Mutations in a minibinder directed at bacterial ribosomal protein uL10

The starting design is a 72-residue, three-helix minibinder set against the bacterial large ribosomal subunit protein uL10. All structures and binding effects described here come from computation, not experiment.

Target sequence: MPNIEEKALVVAEIKEKFQNSTGVVLADYRGLTVAQVTQLRAQLREAGVDYRVLKNTMVRRAAHEVGIEGLDGYLEGPTAVAFSADPVAPAKVLAEFLKATKVKTFAIKAGVVEGKVIDEAGVKALAELPSREVLLAQVLRGMQAPLVGMANVLQGPIRKMGYALEEVRKLKEAQA

Starting binder sequence: GEEEYRRLERMAEYAARLFREAIRTGDKRIGRRAFRAFEEFALEALESEDFPRYILPLAILQMLAKEYAASQ

The predicted pose of the binder on its target:
């Protein structure tokens, strides 16, 4: 029957997308208006994210064949999948879309980052991550800045914390 | 390499445990240790040739750090 060969081709295509993507997000797309669907597809296209409505059975097969475990429970109900070579782009675009439109029916199901399955909370965390450059600047300034009271009172101890971090590195290198 | 990955993964897990404990207890000493561990992990992860492998741990730790800061 042509359905067997056609399904195998669909599964192979999805496998290739998983293999070429470092960031994947799965969502329940129900309840979007035509205008909202158009807006979402435009935003995803601009970000280089490949967005497909896919059958759960095909996604399940493809995920298993590429060694992605733990996705099965999320493959219930209508599923759209956003694939990207950028690990955070699908999460960021979808989170921004949901925030701007305040749609309640569109639900993030799960994500896959570097082959690891994450839940909705993990996808949200990815969406909120600053750029590599911003994060590096934050680390170099000291991520303790949110503890303003500590910084004002503990400037001497900040130097002592530098010594403490150095001692931890020495201990880890000795591995005793 | 894989040796770097294992070490950095352990550092991230340690930092995460400290943040969760600090949130649960409100203990500012544990919070300070959590931030130090996070900074150490983040510096190495952000400079790594394998940076993409650390994006998820970075996102989780930043979320936990924000949650801790808000709980203060």
């Amino acid at each position: 029957m042509p359905n067997i060969e056609e399904k195998a081709l669909v599964v192979a295509e999805i496998k290739e997308k998983f293999q070429n993507s470092t960031g994947v997000v799965l969502a329940d797309y129900r309840g979007l208006t035509v205008a909202q669907v158009t807006q979402l597809r435009a935003q995803l296209r601009e970000a280089g994210v490949d967005y497909r409505v896919l059958k759960n059975t095909m996604v399940r097969r493809a995920a298993h064949e590429v060694g992605i475990e733990g996705l099965d429970g999320y493959l219930e109900g209508p599923t759209a999948v956003a694939f990207s070579a950028d690990p955070v782009a699908p999460a960021k675009v979808l989170a921004e879309f949901l925030k701007a439109t305040k749609v309640k029916t569109f639900a993030i199901k799960a994500g896959v980052v570097e082959g690891k399955v994450i839940d909705e909370a993990g996808v949200k965390a990815l969406a909120e991550l600053p750029s590599r450059e911003v994060l590096l600047a934050q680390v170099l300034r000291g991520m303790q800045a949110p503890l303003v009271g500590m910084a004002n009172v503990l400037q001497g101890p900040i130097r002592k914390m530098g010594y403490a971090l150095e001692e931890v590195r020495k201990l880890k290198e000795a591995q005793a | 390499g894989e040796e770097e990955y294992r070490r950095l993964e352990r550092m991230a897990e340690y930092a995460a445990r400290l943040f969760r404990e600090a949130i649960r207890t409100g203990d500012k000493r544990i919070g300070r240790r959590a931030f130090r561990a996070f900074e150490e992990f983040a510096l190495e992860a952000l400079e790594s040739e394998d940076f993409p492998r650390y994006i998820l741990p970075l996102a989780i730790l930043q979320m936990l750090a924000k949650e801790y800061a808000a709980s203060q």

Below, residues numbered up to 72 are the binder's and higher numbers are the target's. Binder helix 2 lies along a target helix, with F35, F38 and E39 around M143, L43 on V139, and L46 on R132, L135 and L136. The backbones of L46 and of loop residue S48 hydrogen-bond to R132. In helix 3, F51 rests on R132, I55 on P87 and L56 on I118, while L58, A59 and M63 cover the patch formed by A125, L126 and L129. Helix 1 contributes a hydrogen bond from Y5 to K116. Each variant is made from, and compared with, the best design so far, called the incumbent.

1. F35Y/S48Y. F35, in helix 2, packs against target M143, Q144 and L147, and loop residue S48 bonds to R132 through its backbone. In silico, the variant's affinity declines sharply relative to the starting design, which remains the incumbent. No reliable bound arrangement emerges. A hydroxyl may be unwelcome beside the nonpolar side chains, or a large ring may distort the loop, but the two mutations cannot be separated.

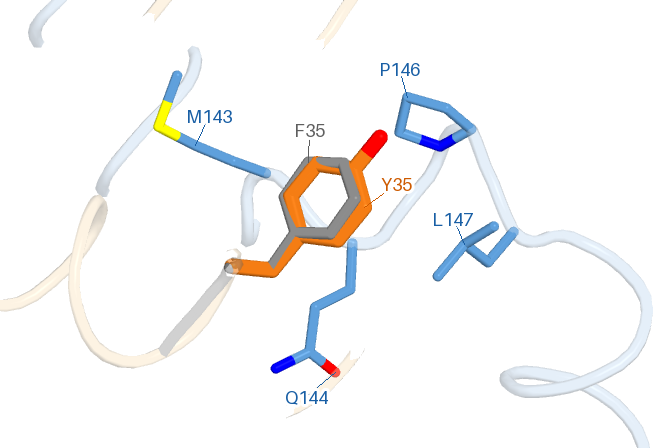
F35Y superposed on the starting pose near target M143, Q144 and L147, with the old side chain gray, the new one orange and target residues blue. Each close-up shows one of several predicted models, with close polar atoms joined by dashes; the text follows the consensus of the predictions, so the two can differ.

2. E39L/F51Y. E39, in helix 2, lies on target G142 and M143 and hydrogen-bonds to the backbone of M143 and Q144, while F51, in helix 3, rests on R132. Predicted affinity following E39L/F51Y turns out higher, and this variant becomes the incumbent. L39 packs against V139, G142, M143 and M150, and Y51 stays on R132. The binder shifts, bringing A42 onto V139 and L58 onto L135, while F35 leaves M143 and Q144 and F38 leaves M143. Removing a charge from a nonpolar patch could help, as could the added hydroxyl, and this variant alone cannot divide the credit.

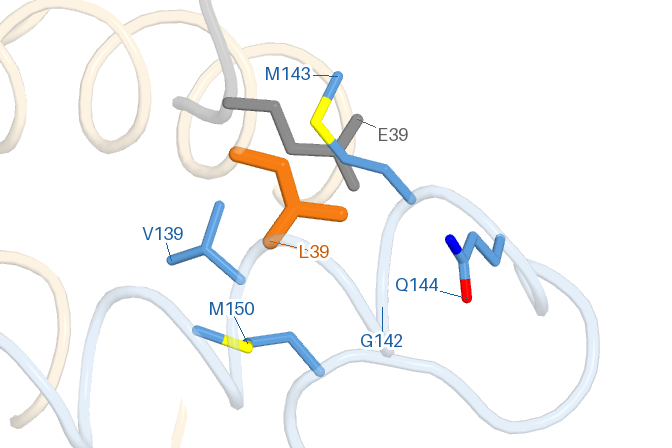
E39L with target V139, G142, M143, Q144 and M150.

3. L58R. L58, in helix 3, packs against target L135. L58R probably impairs binding severely and is discarded. The binder no longer finds a dependable pose. The likely reason is that a long, charged side chain is a poor partner for leucine, and the nearby R132 may repel it as well.

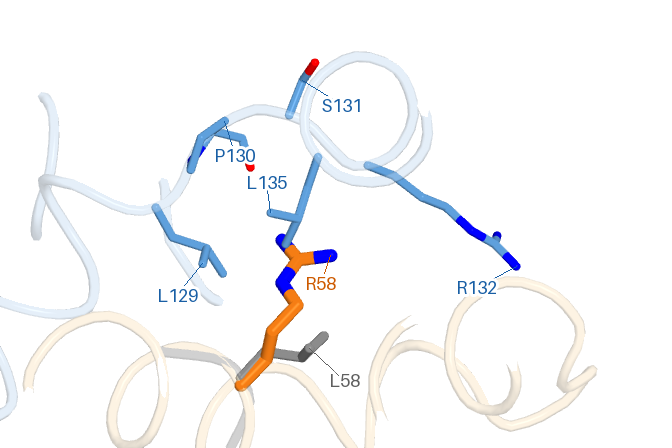
L58R superposed on the incumbent's pose near target L129, R132 and L135.

4. L39N. L39, in helix 2, covers target V139, G142, M143 and M150. What L39N produces is essentially unaltered predicted binding, so the incumbent stays. N39 only grazes V139, G142 and M143. That a neutral polar residue does about as well suggests that the leucine's close packing is not essential.

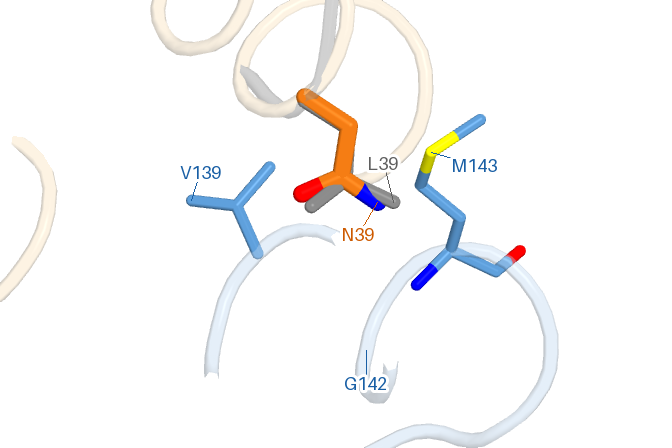
L39N near target V139, G142 and M143, with the incumbent superposed on the variant's pose.

5. Y51S/A65V. Both sites are in helix 3, where Y51 rests on target R132 and A65 brushes L154. Modelled binding with Y51S/A65V worsens greatly, and neither mutation is kept. Neither S51 nor V65 stays in touch with the target, and R132 also loses its packing with L46 and its hydrogen bond to S48. Removing the ring may loosen the whole arrangement around R132, although valine, which is less suited to helices than alanine, could share the blame.

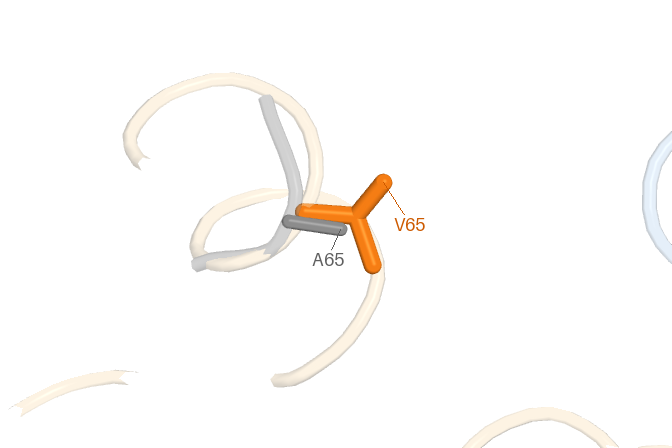
A65V, with the incumbent superposed on the variant's pose and no target residue close enough to draw.

6. Y51F. This returns the helix 3 residue lying on target R132 to its starting identity while retaining L39. In silico, affinity falls far below the incumbent's, so Y51 stays. F51 still packs on R132, but the pose shifts and I55 comes away from P87. The hydroxyl evidently matters in this background, which suggests that F51Y contributed to the gain in variant 2. No hydrogen bond from it to the target is seen, so the contacts leave its role unexplained.

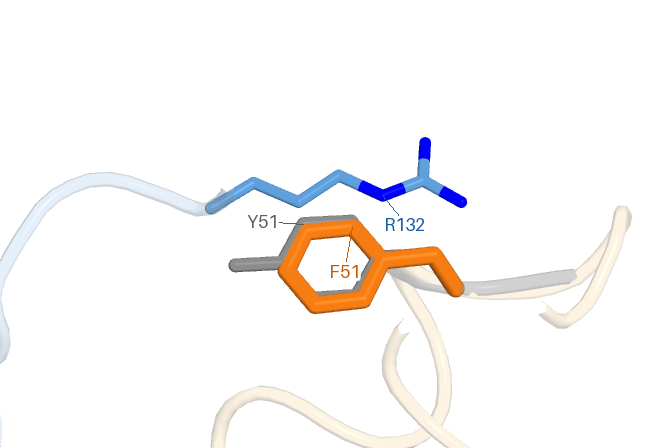
Y51F beside target R132, with the incumbent superposed on the variant's pose.

7. Y51F/L58D. In helix 3, Y51 lies against target R132 and L58 against L135. Computed affinity following Y51F/L58D turns out much lower, and the pair is dropped. No trustworthy pose is found. Y51F is already damaging alone, but it still allows a defined complex, so a short, charged aspartate facing nonpolar surface may do further harm.

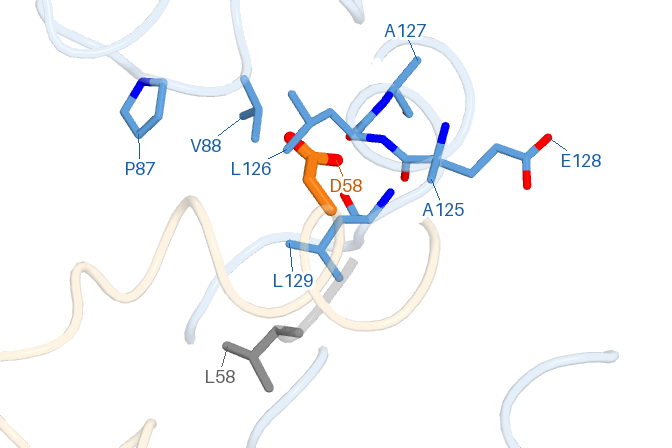
L58D superposed on the incumbent's pose near target A125, L126, E128 and L129.

8. L39V. The helix 2 leucine spans target V139, G142, M143 and M150. L39V probably impairs binding, and L39 is retained. V39 reaches only M143. Lost packing cannot be the whole explanation, since asparagine makes little contact and is tolerated. Valine branches right next to the backbone, which may fit this helical position less well.

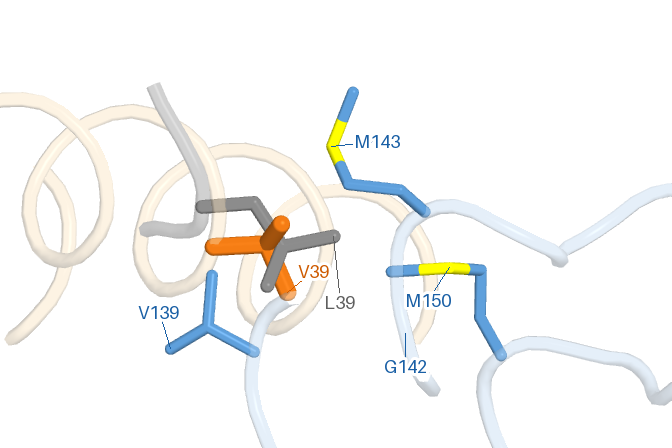
L39V with target V139, G142, M143 and M150.

9. Y51E/L58E. The residues replaced are the helix 3 partners of target R132 and L135, respectively. What Y51E/L58E produces is far weaker predicted binding, and the incumbent stands. The model gives no credible placement for the binder, so there is no sign that E51 pairs usefully with R132. The result fits a need for the tyrosine at 51 and a nonpolar residue at 58, though their shares are unknown.

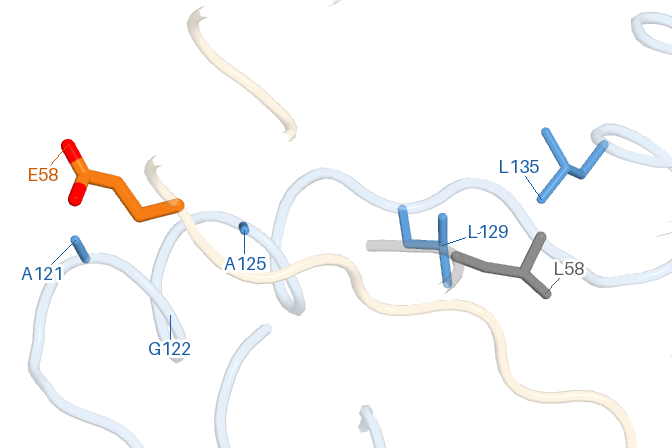
L58E superposed on the incumbent's pose near target A125, L129 and L135.

10. L43Y/Q62P. In the incumbent, L43 of helix 2 packs on target M143, while Q62 of helix 3 touches L154 and hydrogen-bonds to the backbone of E128. Predicted binding with L43Y/Q62P worsens, and both are set aside. Y43 spreads across L136, L140 and M143, whereas P62 makes no lasting contact. Proline lacks the backbone NH that a helix needs and is the likelier culprit, but the tyrosine is not tested alone.

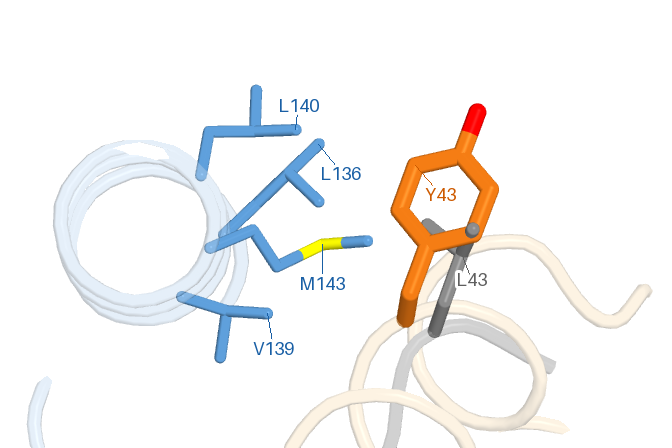
L43Y with target L136, V139, L140 and M143.

11. L39F/Y51R. L39 of helix 2 sits on target V139, G142, M143 and M150, and Y51 of helix 3 on R132. In silico, the variant's affinity declines relative to the incumbent, which is kept. F39 holds the leucine's contacts except M150. R51 packs against R132, placing positive charges close together. I55 gains contact with L129, but the S48 backbone bond to R132 disappears. Charge repulsion is a plausible cause, although the larger residue at 39 may also contribute.

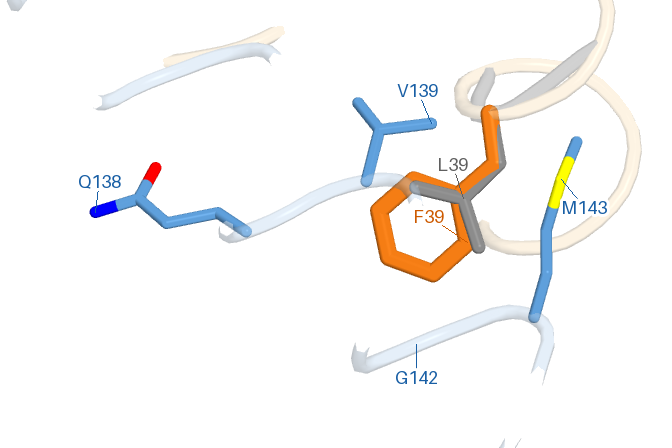
L39F near target Q138, V139, G142 and M143, with the incumbent superposed on the variant's pose.

12. Y51F/P57Y. Within helix 3, Y51 rests on target R132, and P57 has no persistent target contact. Predicted affinity following Y51F/P57Y turns out far lower, leaving the incumbent in place. F51 remains on R132, and Y57 forms a hydrogen bond to K116. Y51F alone causes a similarly large drop, so the new bond apparently cannot make up for the missing hydroxyl.

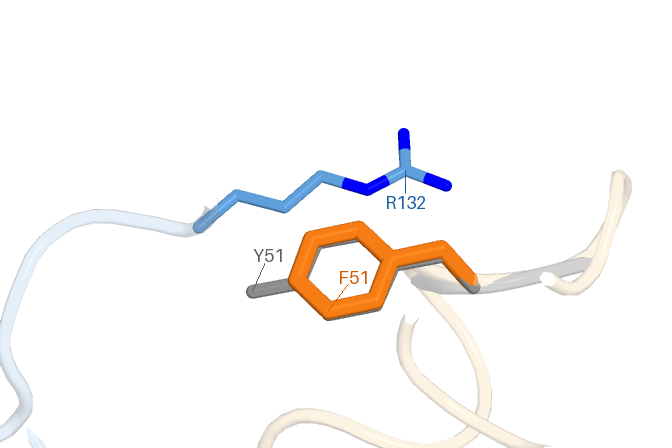
Y51F with target R132.

13. L56W. L56, in helix 3, packs against K116 and I118 on a target strand. L56W probably impairs binding and is not carried forward. W56 keeps I118 and reaches G122 and L126, but gives up K116. The bulky ring may fit less comfortably against the strand than leucine does, despite reaching new surface.

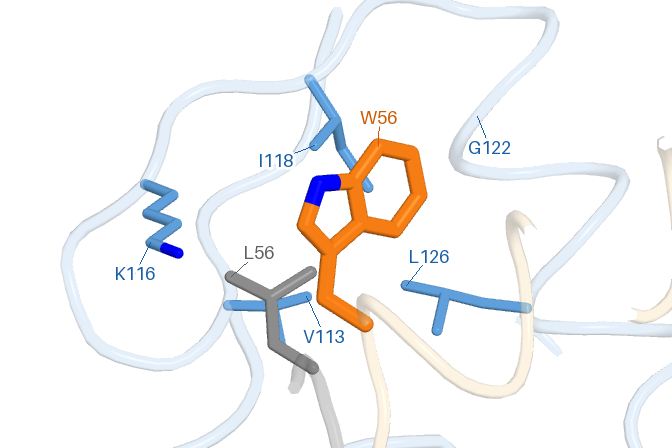
L56W with target V113, K116, I118, G122 and L126.

14. L46M/A59K. L46, in helix 2, packs on target R132, L135, L136 and V139 and bonds to R132 through its backbone. A59, in helix 3, nestles against A125, L126 and L129. What L46M/A59K produces is much weaker modelled binding, and the incumbent is unchanged. The binder settles into no convincing pose. Methionine is a mild substitution, so suspicion falls on the long, charged lysine in a snug nonpolar site, though neither is tested separately.

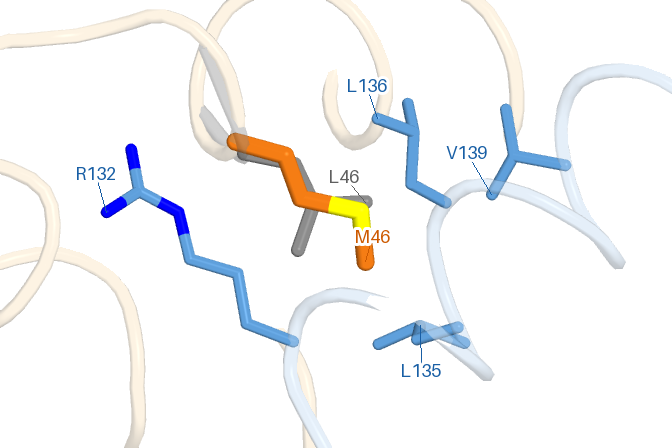
L46M superposed on the incumbent's pose near target R132, L135, L136 and V139.

15. L46I. The same helix 2 leucine, which touches target R132, L135, L136 and V139, is exchanged for its isomer. Predicted binding with L46I holds at about the same level, and L46 stays. I46 no longer packs on R132 or V139, but keeps L135, L136 and the backbone hydrogen bond to R132. These retained interactions may be the ones that matter most here.

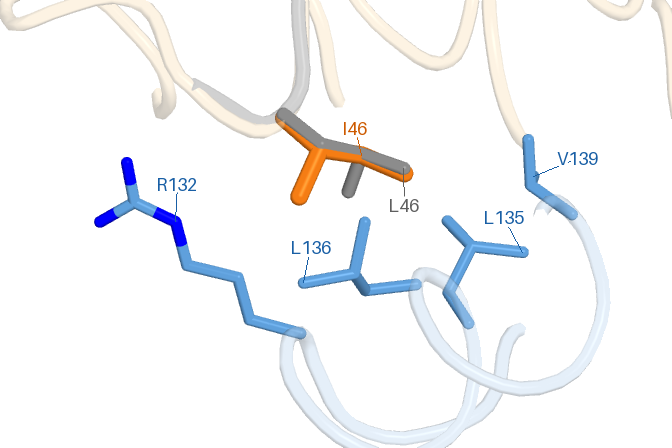
L46I near target R132, L135, L136 and V139, with the incumbent superposed on the variant's pose.

16. Q62H. Q62, in helix 3, hydrogen-bonds to the backbone of target E128 and packs on L154. In silico, the Q62H variant's affinity improves over the incumbent's, and it takes over that role. H62 exchanges the glutamine's contacts for packing against loop residues L129 and P130. Its flat ring plausibly fits this nonpolar surface well enough to outweigh the lost hydrogen bond.

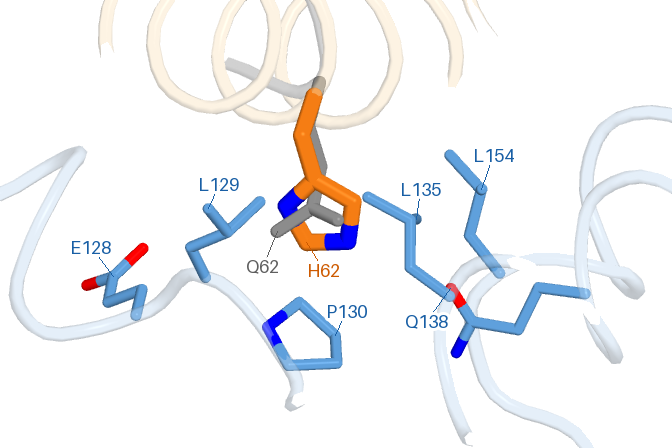
Q62H with target E128, L129, P130 and L154.

17. Y14E/E44R. Neither Y14, in helix 1, nor E44, in helix 2, is in regular contact with the target. Computed affinity following Y14E/E44R turns out essentially unchanged, and the pair is not adopted. E14 and R44 also stay clear of the target, which likely explains why these changes of charge have so little net effect.

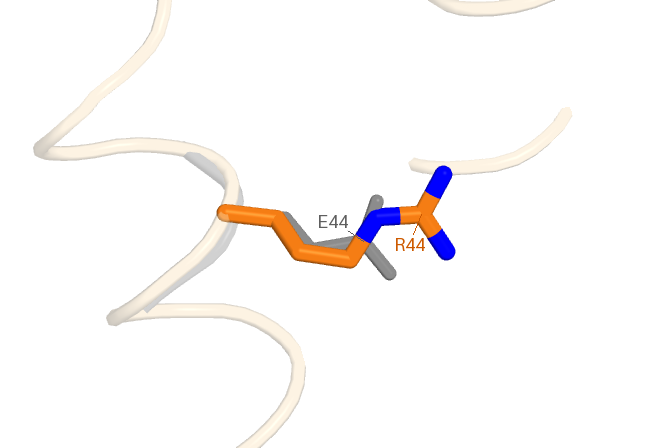
E44R, with no target residue close enough to draw.

The best design overall is variant 16, which carries E39L/F51Y/Q62H. It is predicted to bind better than the starting design, and its interface is modelled with confidence.

Final binder sequence: GEEEYRRLERMAEYAARLFREAIRTGDKRIGRRAFRAFLEFALEALESEDYPRYILPLAILHMLAKEYAASQ

In this complex, unmutated residues also contribute: F35 packs on target M150, A69 touches A151, and K66 forms a salt bridge with E128.

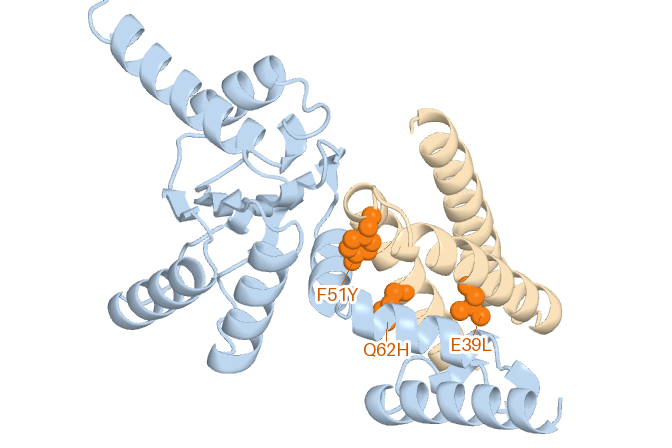
The whole final complex, with the target pale blue, the binder pale orange and side chains that differ from the start as orange spheres.

Against uL10, the predictions favor a largely nonpolar face on binder helices 2 and 3, with a specific arrangement around target R132. That arginine is best met by tyrosine at 51, alongside backbone hydrogen bonds from positions 46 and 48. Leucine or isoleucine at 46 suits target L135 and L136. In helix 3, the favored residues are leucine at 56 against K116 and I118, leucine at 58 against L129 and L135, the small alanine at 59 against A125, L126 and L129, and histidine at 62 against L129 and P130. Position 39, facing V139 and G142, accepts leucine or asparagine.

The clearest substitutions to avoid, each predicted to weaken binding on its own, are phenylalanine at 51, arginine at 58, valine at 39 and tryptophan at 56. On the less direct evidence of paired mutations, the predictions also disfavor serine or a charge at 51, acidic residues at 58, lysine at 59, proline at 62, and tyrosines at 35 and 48 together.